# Shaping a nanobody's interface with a DUF4177 protein

The target was a DUF4177 domain-containing protein from Paenibacillus: MERWEYRTLKFFTKGFFTGGTLDIKEFDNELNAMGSNGWELVSCFDTNQHQGSSKEVICVFKRKK

The starting nanobody, numbered sequentially rather than by an antibody scheme, was: DVQLVESGGGLVQPGGSLRLSCAASGRTSSLYATGWFRQAPGKEREFIGAISRNGRFEYYALSEYGRFTISRDNSKNTLYLQMNSLRPEDTAVYYCAAATGRRFDEEEGADYWGQGTLVTVSS

Predicted structure:
Amino acid sequence: MERWEYRTLKFFTKGFFTGGTLDIKEFDNELNAMGSNGWELVSCFDTNQHQGSSKEVICVFKRKK
Amino acid sequence: DVQLVESGGGLVQPGGSLRLSCAASGRTSSLYATGWFRQAPGKEREFIGAISRNGRFEYYALSEYGRFTISRDNSKNTLYLQMNSLRPEDTAVYYCAAATGRRFDEEEGADYWGQGTLVTVSS
């Protein structure tokens, strides 16, 4: 029986007046760091799509125990 | 070097809340991340969560329950762990830890450790 562990990454976007912009290089570097430690990305989403610009991006990762 | 001192542990009833603090001092500019682990009796030390030095990344092992939140006060060089809706299973020694590298979520990857603070959840 395969068992999984999960990790949540919360990334705070830049830019107060523009509603937050994603720094793609910073984010990409972090994704690759997670991958190099064996974590597989399951899903990414922001937390404020219905009320304006997002300031948080949430990524859920999994790794076999 | 870096020194970490935890405080705020104690006895709390189930359903209660507790905020742990970790005061950091020394050469904290060399750190990649600072975070929390815990070790329940008879269990391995487990990662709870961490925050990156620039504060733009937070990492959680227990985020699915929404009960624990990490925050940091940069003006005081203090890391917090807010624990809500505590259960007897949360009884453990809680450790503040810091790492200079990206393996901050592994016991072997943490370079600096506090002494630990005991949290007991019991009626």
């Amino acid at each position: 029986m395969e068992r999984w562990e999960y990790r949540t990454l919360k990334f705070f976007t830049k830019g107060f007046f523009t509603g937050g912009t994603l720094d793609i290089k910073e984010f990409d570097n972090e994704l690759n760091a997670m991958g190099s430690n064996g974590w597989e990305l399951v899903s990414c989403f922001d937390t404020n799509q219905h009320q304006g610009s997002s300031k948080e991006v949430i990524c859920v990762f999994k790794r076999k125990k | 070097d870096v020194q970490l001192v935890e405080s705020g542990g104690g006895l709390v009833q189930p359903g209660g809340s507790l905020r742990l603090s970790c005061a950091a001092s020394g050469r904290t500019s060399s750190l990649y991340a600072t975070g929390w682990f815990r070790q329940a009796p008879g269990k391995e030390r487990e990662f709870i969560g961490a925050i990156s030095r620039n504060g733009r990344f937070e990492y959680y092992a227990l985020s699915e329950y929404g009960r624990f939140t990490i925050s940091r006060d940069n003006s005081k060089n203090t890391l917090y762990l807010q624990m809500n809706s505590l259960r007897p299973e949360d009884t453990a020694v809680y450790y503040c830890a810091a790492a200079t590298g990206r393996r901050f979520d592994e016991e072997e990857g943490a370079d600096y450790w506090g002494q630990g603070t005991l949290v007991t959840v019991s009626s």

All structures were predicted, and each effect came from comparing computed interfaces, not from measurement.

## CDR3 and the other binding loops

The first variant carried three CDR3 mutations: asparagine in place of Arg103, valine in place of Asp105 and methionine in place of Ala110. It scored above the start, and all three were kept. Asp105 had formed a salt bridge with the target's Arg7. Valine instead packed against the target's Arg7, Met34 and Trp39, with a backbone hydrogen bond to that arginine, suggesting that this patch suits a nonpolar side chain. Asn103 settled against the target's Asn37, which arginine had only grazed, while position 110 made no lasting contact before or after.

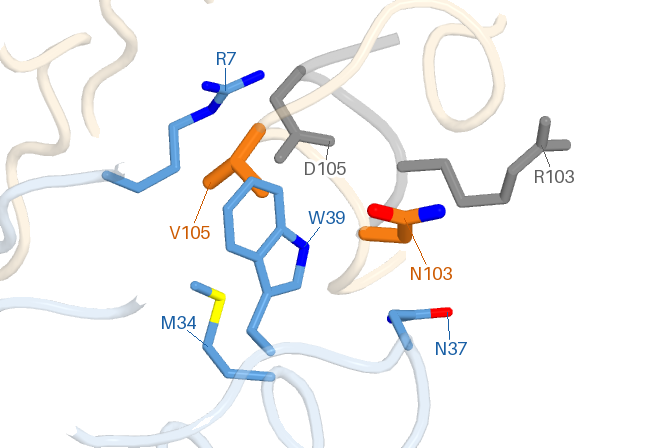
Valine in place of Asp105 and asparagine in place of Arg103, with old side chains gray, new ones orange and the target's Arg7, Met34, Asn37 and Trp39 blue. Here and below, any dashes link polar atoms that lie close in one sampled model; some don't hold up in repeat predictions, and the text doesn't count them.

In CDR2, alanine in place of Gly55 and asparagine in place of Phe57 were expected to reduce affinity greatly. No reliable pose emerged. Phe57 had covered the target's Leu9, Phe11, Glu26 and Glu30, but losing that ring cannot be separated from losing glycine's backbone flexibility.

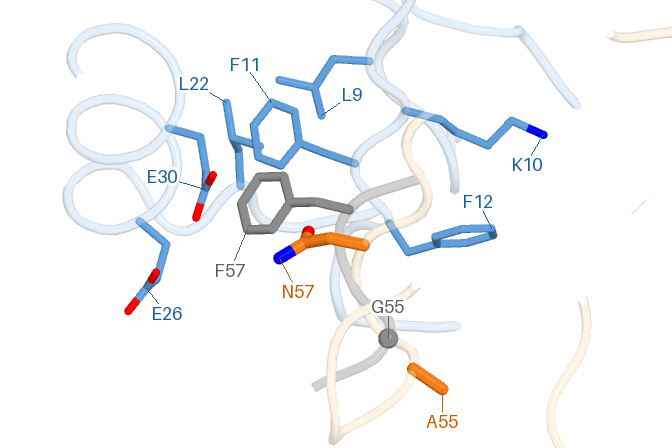
Asparagine in place of Phe57 and alanine in place of Gly55, with the target's Leu9, Phe11, Phe12, Glu26 and Glu30.

With lysine in place of Arg102 and aspartate in place of Asn103, the modelled interaction got weaker. Both new residues hydrogen-bonded to the target's Asn37, lysine through the backbone. That apparently did not repay the loss of Arg102's salt bridge to the target's Glu30 and of Val105's packing against the target's Arg7 and Trp39.

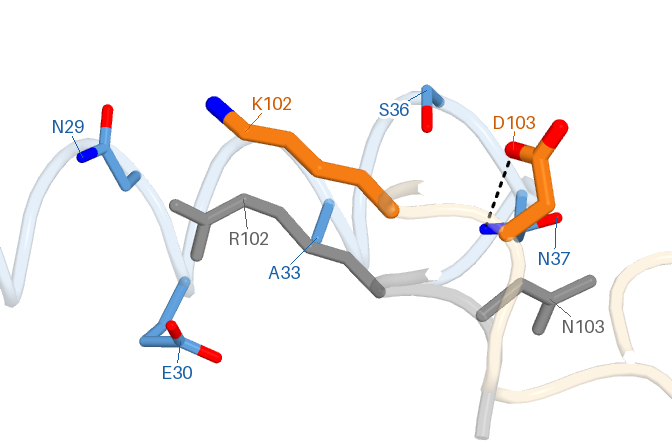
Lysine in place of Arg102 and aspartate in place of Asn103, with the target's Glu30, Ala33 and Asn37.

Serine in place of Thr34 in CDR1 and aspartate in place of Glu106 in CDR3 were expected to enhance affinity, and both were carried forward. Glutamate had paired only with the target's Arg63, whereas the shorter aspartate bridged its Arg7 too. This may have outweighed an approach to the target's like-charged Glu5. Binder position 34 made no stable contact either way, and Arg102 traded its salt bridge for a backbone hydrogen bond to the target's Asn37.

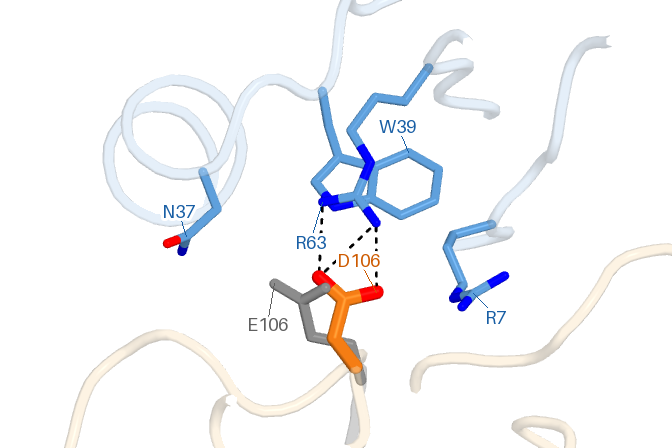
Aspartate in place of Glu106, with the target's Arg7, Asn37, Trp39 and Arg63.

A variant with histidine in place of Tyr32 in CDR1 and threonine in place of Ser52 in CDR2 scored above the best design so far and replaced it. His32 only brushed the target's Glu30, as tyrosine had just before, and Thr52 gained a similarly faint contact. These contacts did not explain the gain.

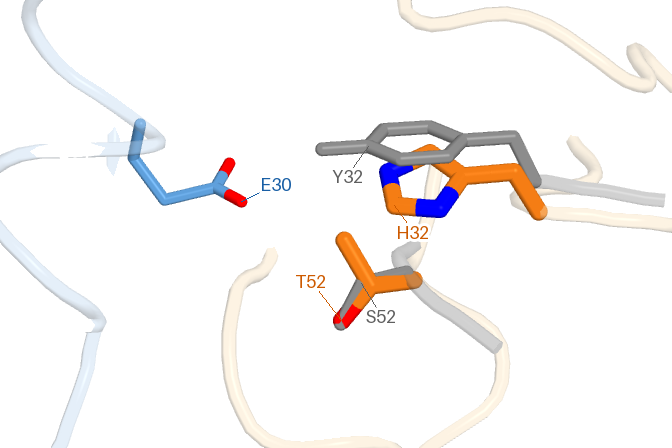
Histidine in place of Tyr32 and threonine in place of Ser52, with the target's Glu30.

## CDR2 along the target's strand and helix

Threonine in place of Tyr59, with lysine in place of Phe104 in CDR3, made the modelled interaction much weaker. Tyrosine had done two jobs, lying against the target's Leu9 and Met34 and hydrogen-bonding to its Glu30. Threonine offered only a hydrogen bond to the backbone of the target's Thr8. Lys104 gained a salt bridge to the target's Glu30, seemingly too little to offset the packing lost here and elsewhere.

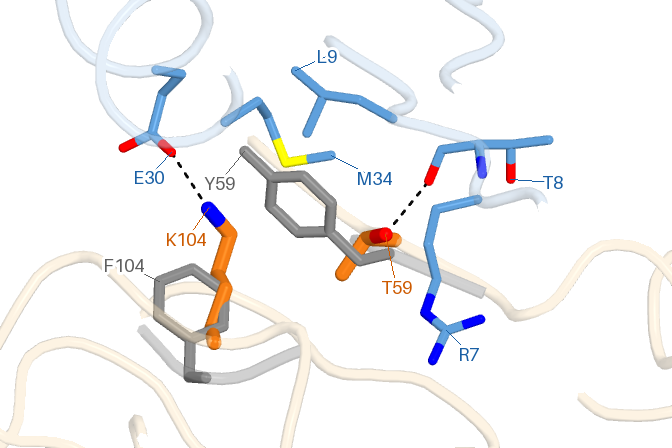
Threonine in place of Tyr59 and lysine in place of Phe104, with the target's Thr8, Leu9, Glu30 and Met34.

Histidine in place of Arg56 and threonine in place of Arg102 left predicted affinity about the same and were not kept. His56 replaced a salt bridge to the target's Glu26 with a hydrogen bond and packing. Thr102 preserved contacts with the target's Ala33 and Asn37, but not the bridge to its Glu30, which arginine had regained. Extra packing by the binder's Phe57 may have compensated.

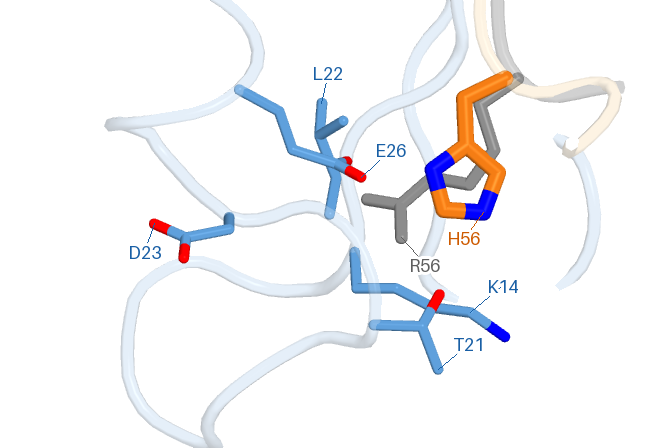
Histidine in place of Arg56, with the target's Lys14, Leu22, Asp23 and Glu26.

The variant with tryptophan in place of Phe57 and phenylalanine in place of Tyr59 scored far below the best design so far. It could not be placed confidently, although both positions stayed aromatic. The larger ring may have crowded the site, or the missing hydroxyl may have cost an important bond to the target's Glu30.

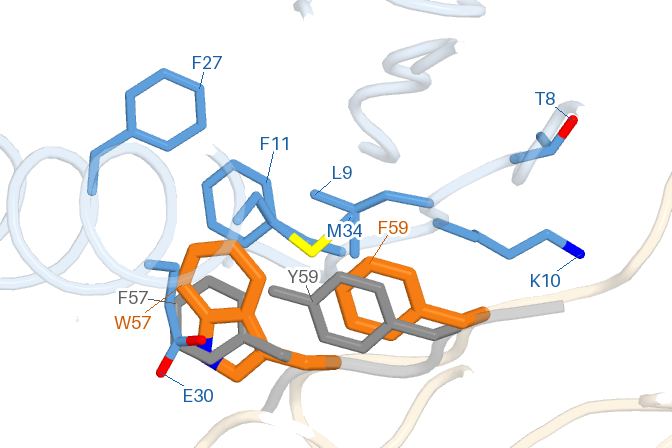
Tryptophan in place of Phe57 and phenylalanine in place of Tyr59, with the target's Leu9, Phe11, Glu30 and Met34.

Together, threonine in place of Tyr59, aspartate in place of Val105 and leucine in place of Asp106 were expected to reduce affinity sharply. The pose was uncertain, so new contacts could not be read. The mutations removed two side chains that had rested against the target's Met34 and the acid that had bridged its Arg7 and Arg63, plausibly loosening CDR2 and CDR3 at once.

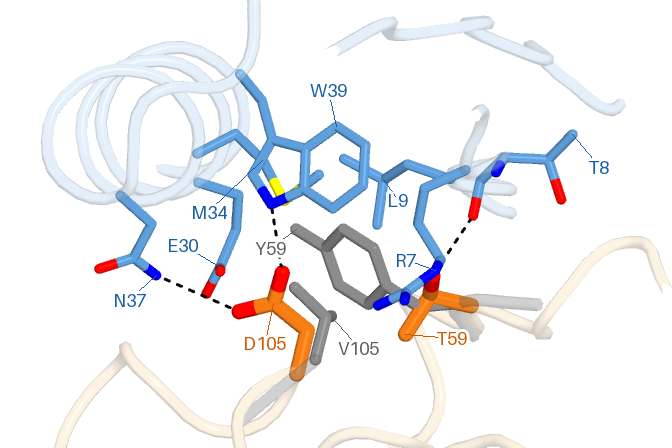
Aspartate in place of Val105 and threonine in place of Tyr59, with the target's Arg7, Leu9, Glu30, Met34 and Trp39.

The modelled interaction got much weaker with valine in place of Phe57 and isoleucine in place of Glu58. Valine still touched the target's Leu9, Phe11 and Glu30 but no longer reached its Glu26. Isoleucine kept the backbone pairing with the target's Lys10 and packed against its Phe12, but could not form glutamate's salt bridge to that lysine. In CDR3, Asp106 also lost its bridge to the target's Arg7, so lost charge pairs may have contributed.

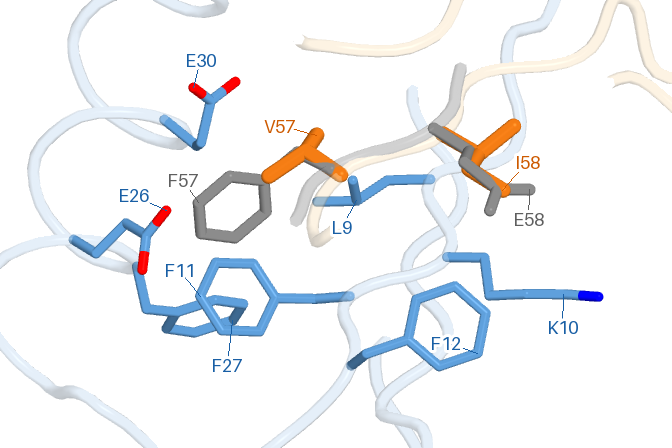
Valine in place of Phe57 and isoleucine in place of Glu58, with the target's Leu9, Lys10, Phe11, Phe12 and Glu26.

Next came glutamine in place of Thr52, asparagine in place of Tyr59 and threonine in place of Phe104, which scored far below the best design so far. The complex had no dependable pose. Since the binder's Thr52 and Phe104 had hardly met the target, the lost tyrosine was the likeliest cause, though it was not tested alone.

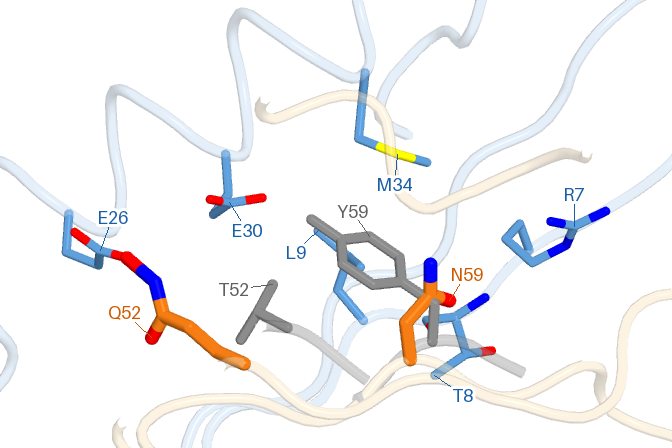
Asparagine in place of Tyr59 and glutamine in place of Thr52, with the target's Leu9, Glu30 and Met34.

Lysine in place of Arg56 and isoleucine in place of Phe57 were expected to reduce affinity substantially. Charge and nonpolar character were both conserved, yet no clear binding arrangement emerged. Perhaps a branched side chain fitted poorly where the flat ring had lain, or lysine paired less well with the target's Glu26.

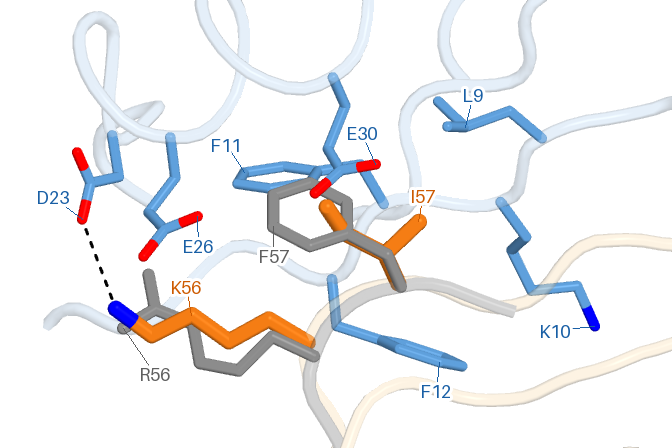
Isoleucine in place of Phe57 and lysine in place of Arg56, with the target's Leu9, Phe11, Glu26 and Glu30.

## Around the target's Arg7 and Glu30

With histidine in place of Asn54, phenylalanine in place of Val105 and serine in place of Asp106, the modelled interaction became far weaker. CDR2 lost Asn54's hydrogen bond to the target's Glu26. Phe105 retained the backbone bond to the target's Arg7 and the packing against its Met34 and Trp39, but stopped packing against the arginine. Neutral Ser106 formed neither of aspartate's salt bridges. Any of these losses could have mattered.

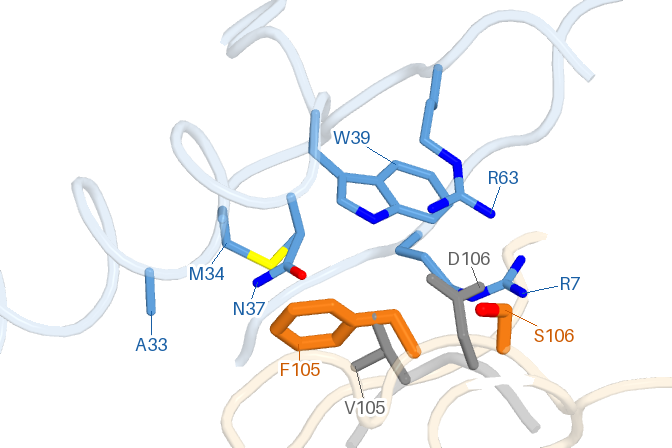
Phenylalanine in place of Val105 and serine in place of Asp106, with the target's Arg7, Met34, Trp39 and Arg63.

Lysine in place of Thr52 and histidine in place of Phe57 scored far below the best design so far. Lysine formed a salt bridge with the target's Glu30, and histidine hydrogen-bonded to its Glu26. These polar gains apparently counted for less than the losses, which included position 57's contact with the target's Leu9 and Asp106's bridge to the target's Arg7.

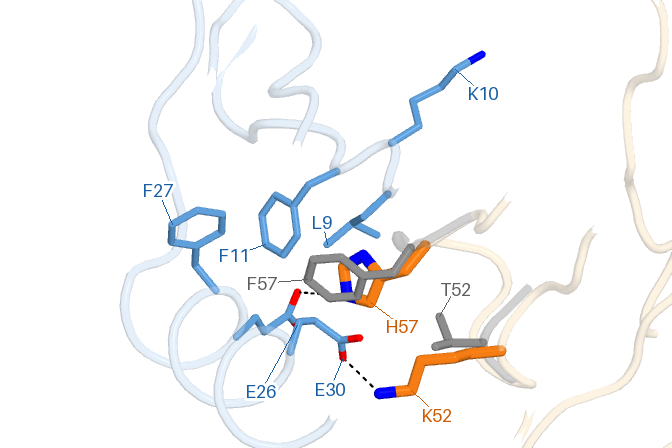
Histidine in place of Phe57 and lysine in place of Thr52, with the target's Leu9, Phe11, Glu26 and Glu30.

At the same positions, tyrosine in place of Thr52 and isoleucine in place of Phe57 were expected to reduce affinity greatly. Tyrosine hydrogen-bonded to the target's Glu30, but isoleucine missed its Leu9. The binder's Glu58 also lost its salt bridge, and its Arg102 let go of the target's Ala33 and Asn37, suggesting a shift in how the loops sat.

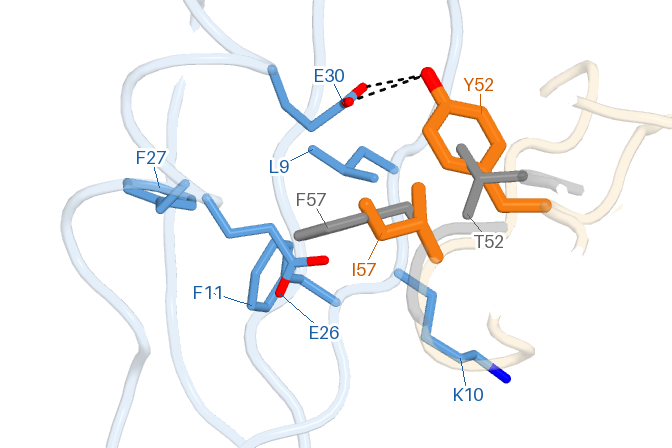
Isoleucine in place of Phe57 and tyrosine in place of Thr52, with the target's Leu9, Lys10, Phe11 and Glu30.

Serine in place of Phe57 and glutamine in place of Arg102 scored about level with the best design so far and were not adopted. Serine merely skimmed the target, and glutamine kept only the contact with the target's Ala33. However, the binder's Arg56 gained packing against the target's Phe11 and Phe12 and a backbone pairing with the latter. A very small residue may have let CDR2 settle differently, making the ring dispensable here.

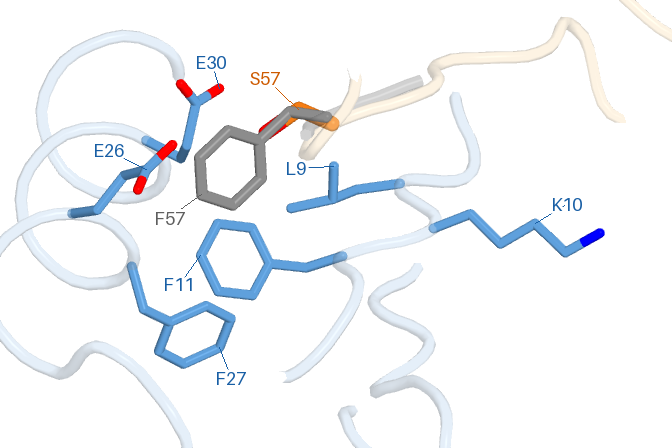
Serine in place of Phe57, with the target's Leu9, Lys10, Phe11 and Glu30.

Tyrosine in place of His32, aspartate in place of Val105 and glutamate in place of Asp106, all starting residues, made the modelled interaction much weaker. Tyr32 hydrogen-bonded to the target's Glu30. Asp105 exchanged valine's packing for a salt bridge to the target's Arg7 and hydrogen bonds to its Asn37 and Trp39, while Glu106 reached only the target's Arg63. This was consistent with a preference for nonpolar cover from position 105 and a short acid beside it.

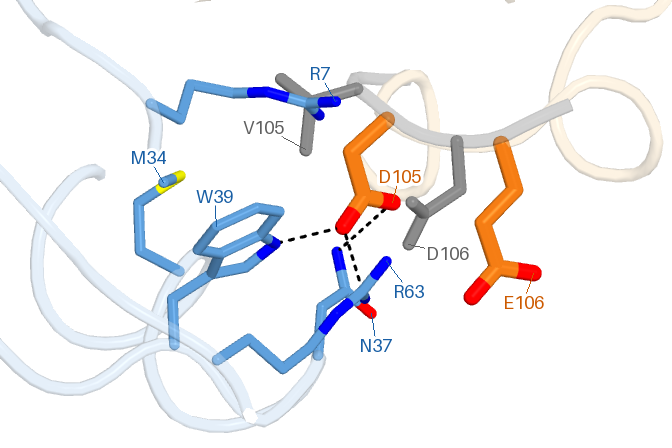
Aspartate in place of Val105 and glutamate in place of Asp106, with the target's Arg7, Asn37, Trp39 and Arg63.

## The whole interface

The best design overall came from the fifth variant: DVQLVESGGGLVQPGGSLRLSCAASGRTSSLHASGWFRQAPGKEREFIGAITRNGRFEYYALSEYGRFTISRDNSKNTLYLQMNSLRPEDTAVYYCAAATGRNFVDEEGMDYWGQGTLVTVSS

It carried His32, Ser34, Thr52, Asn103, Val105, Asp106 and Met110, and it scored far above the start, with a confidently predicted interface.

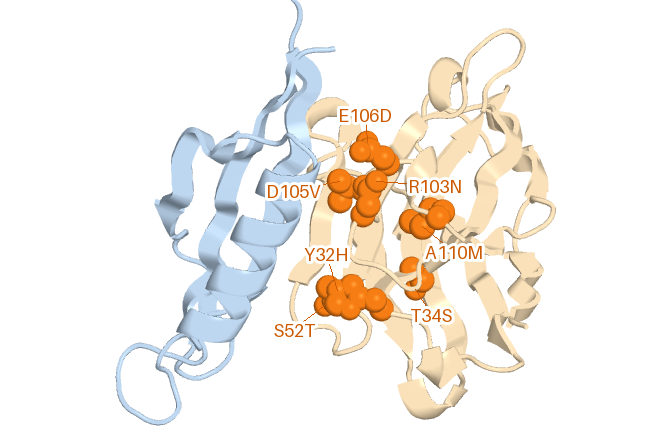
The final complex, with the target pale blue, the binder pale orange and side chains that differ from the start as orange spheres.

In CDR3, the predictions favored a compact nonpolar residue at 105 against the target's Arg7, Met34 and Trp39, and aspartate at 106 to bridge its Arg7 and Arg63. In CDR2, they favored Tyr59 for both packing and hydrogen bonding, Phe57 over the target's Leu9 and Phe11, an acid at 58 facing its Lys10, and asparagine at 54 facing its Glu26. The binder's Arg56 and Arg102 appeared more replaceable.

The predictions argued against replacing the binder's Tyr59, returning an acid to 105, neutralizing 106 or enlarging 52. Changes at 57 also fared poorly, except in the variant with serine. Because mutations always came in groups, these preferences remain inferences, but a new salt bridge or hydrogen bond repeatedly failed to rescue a variant that had lost established contacts.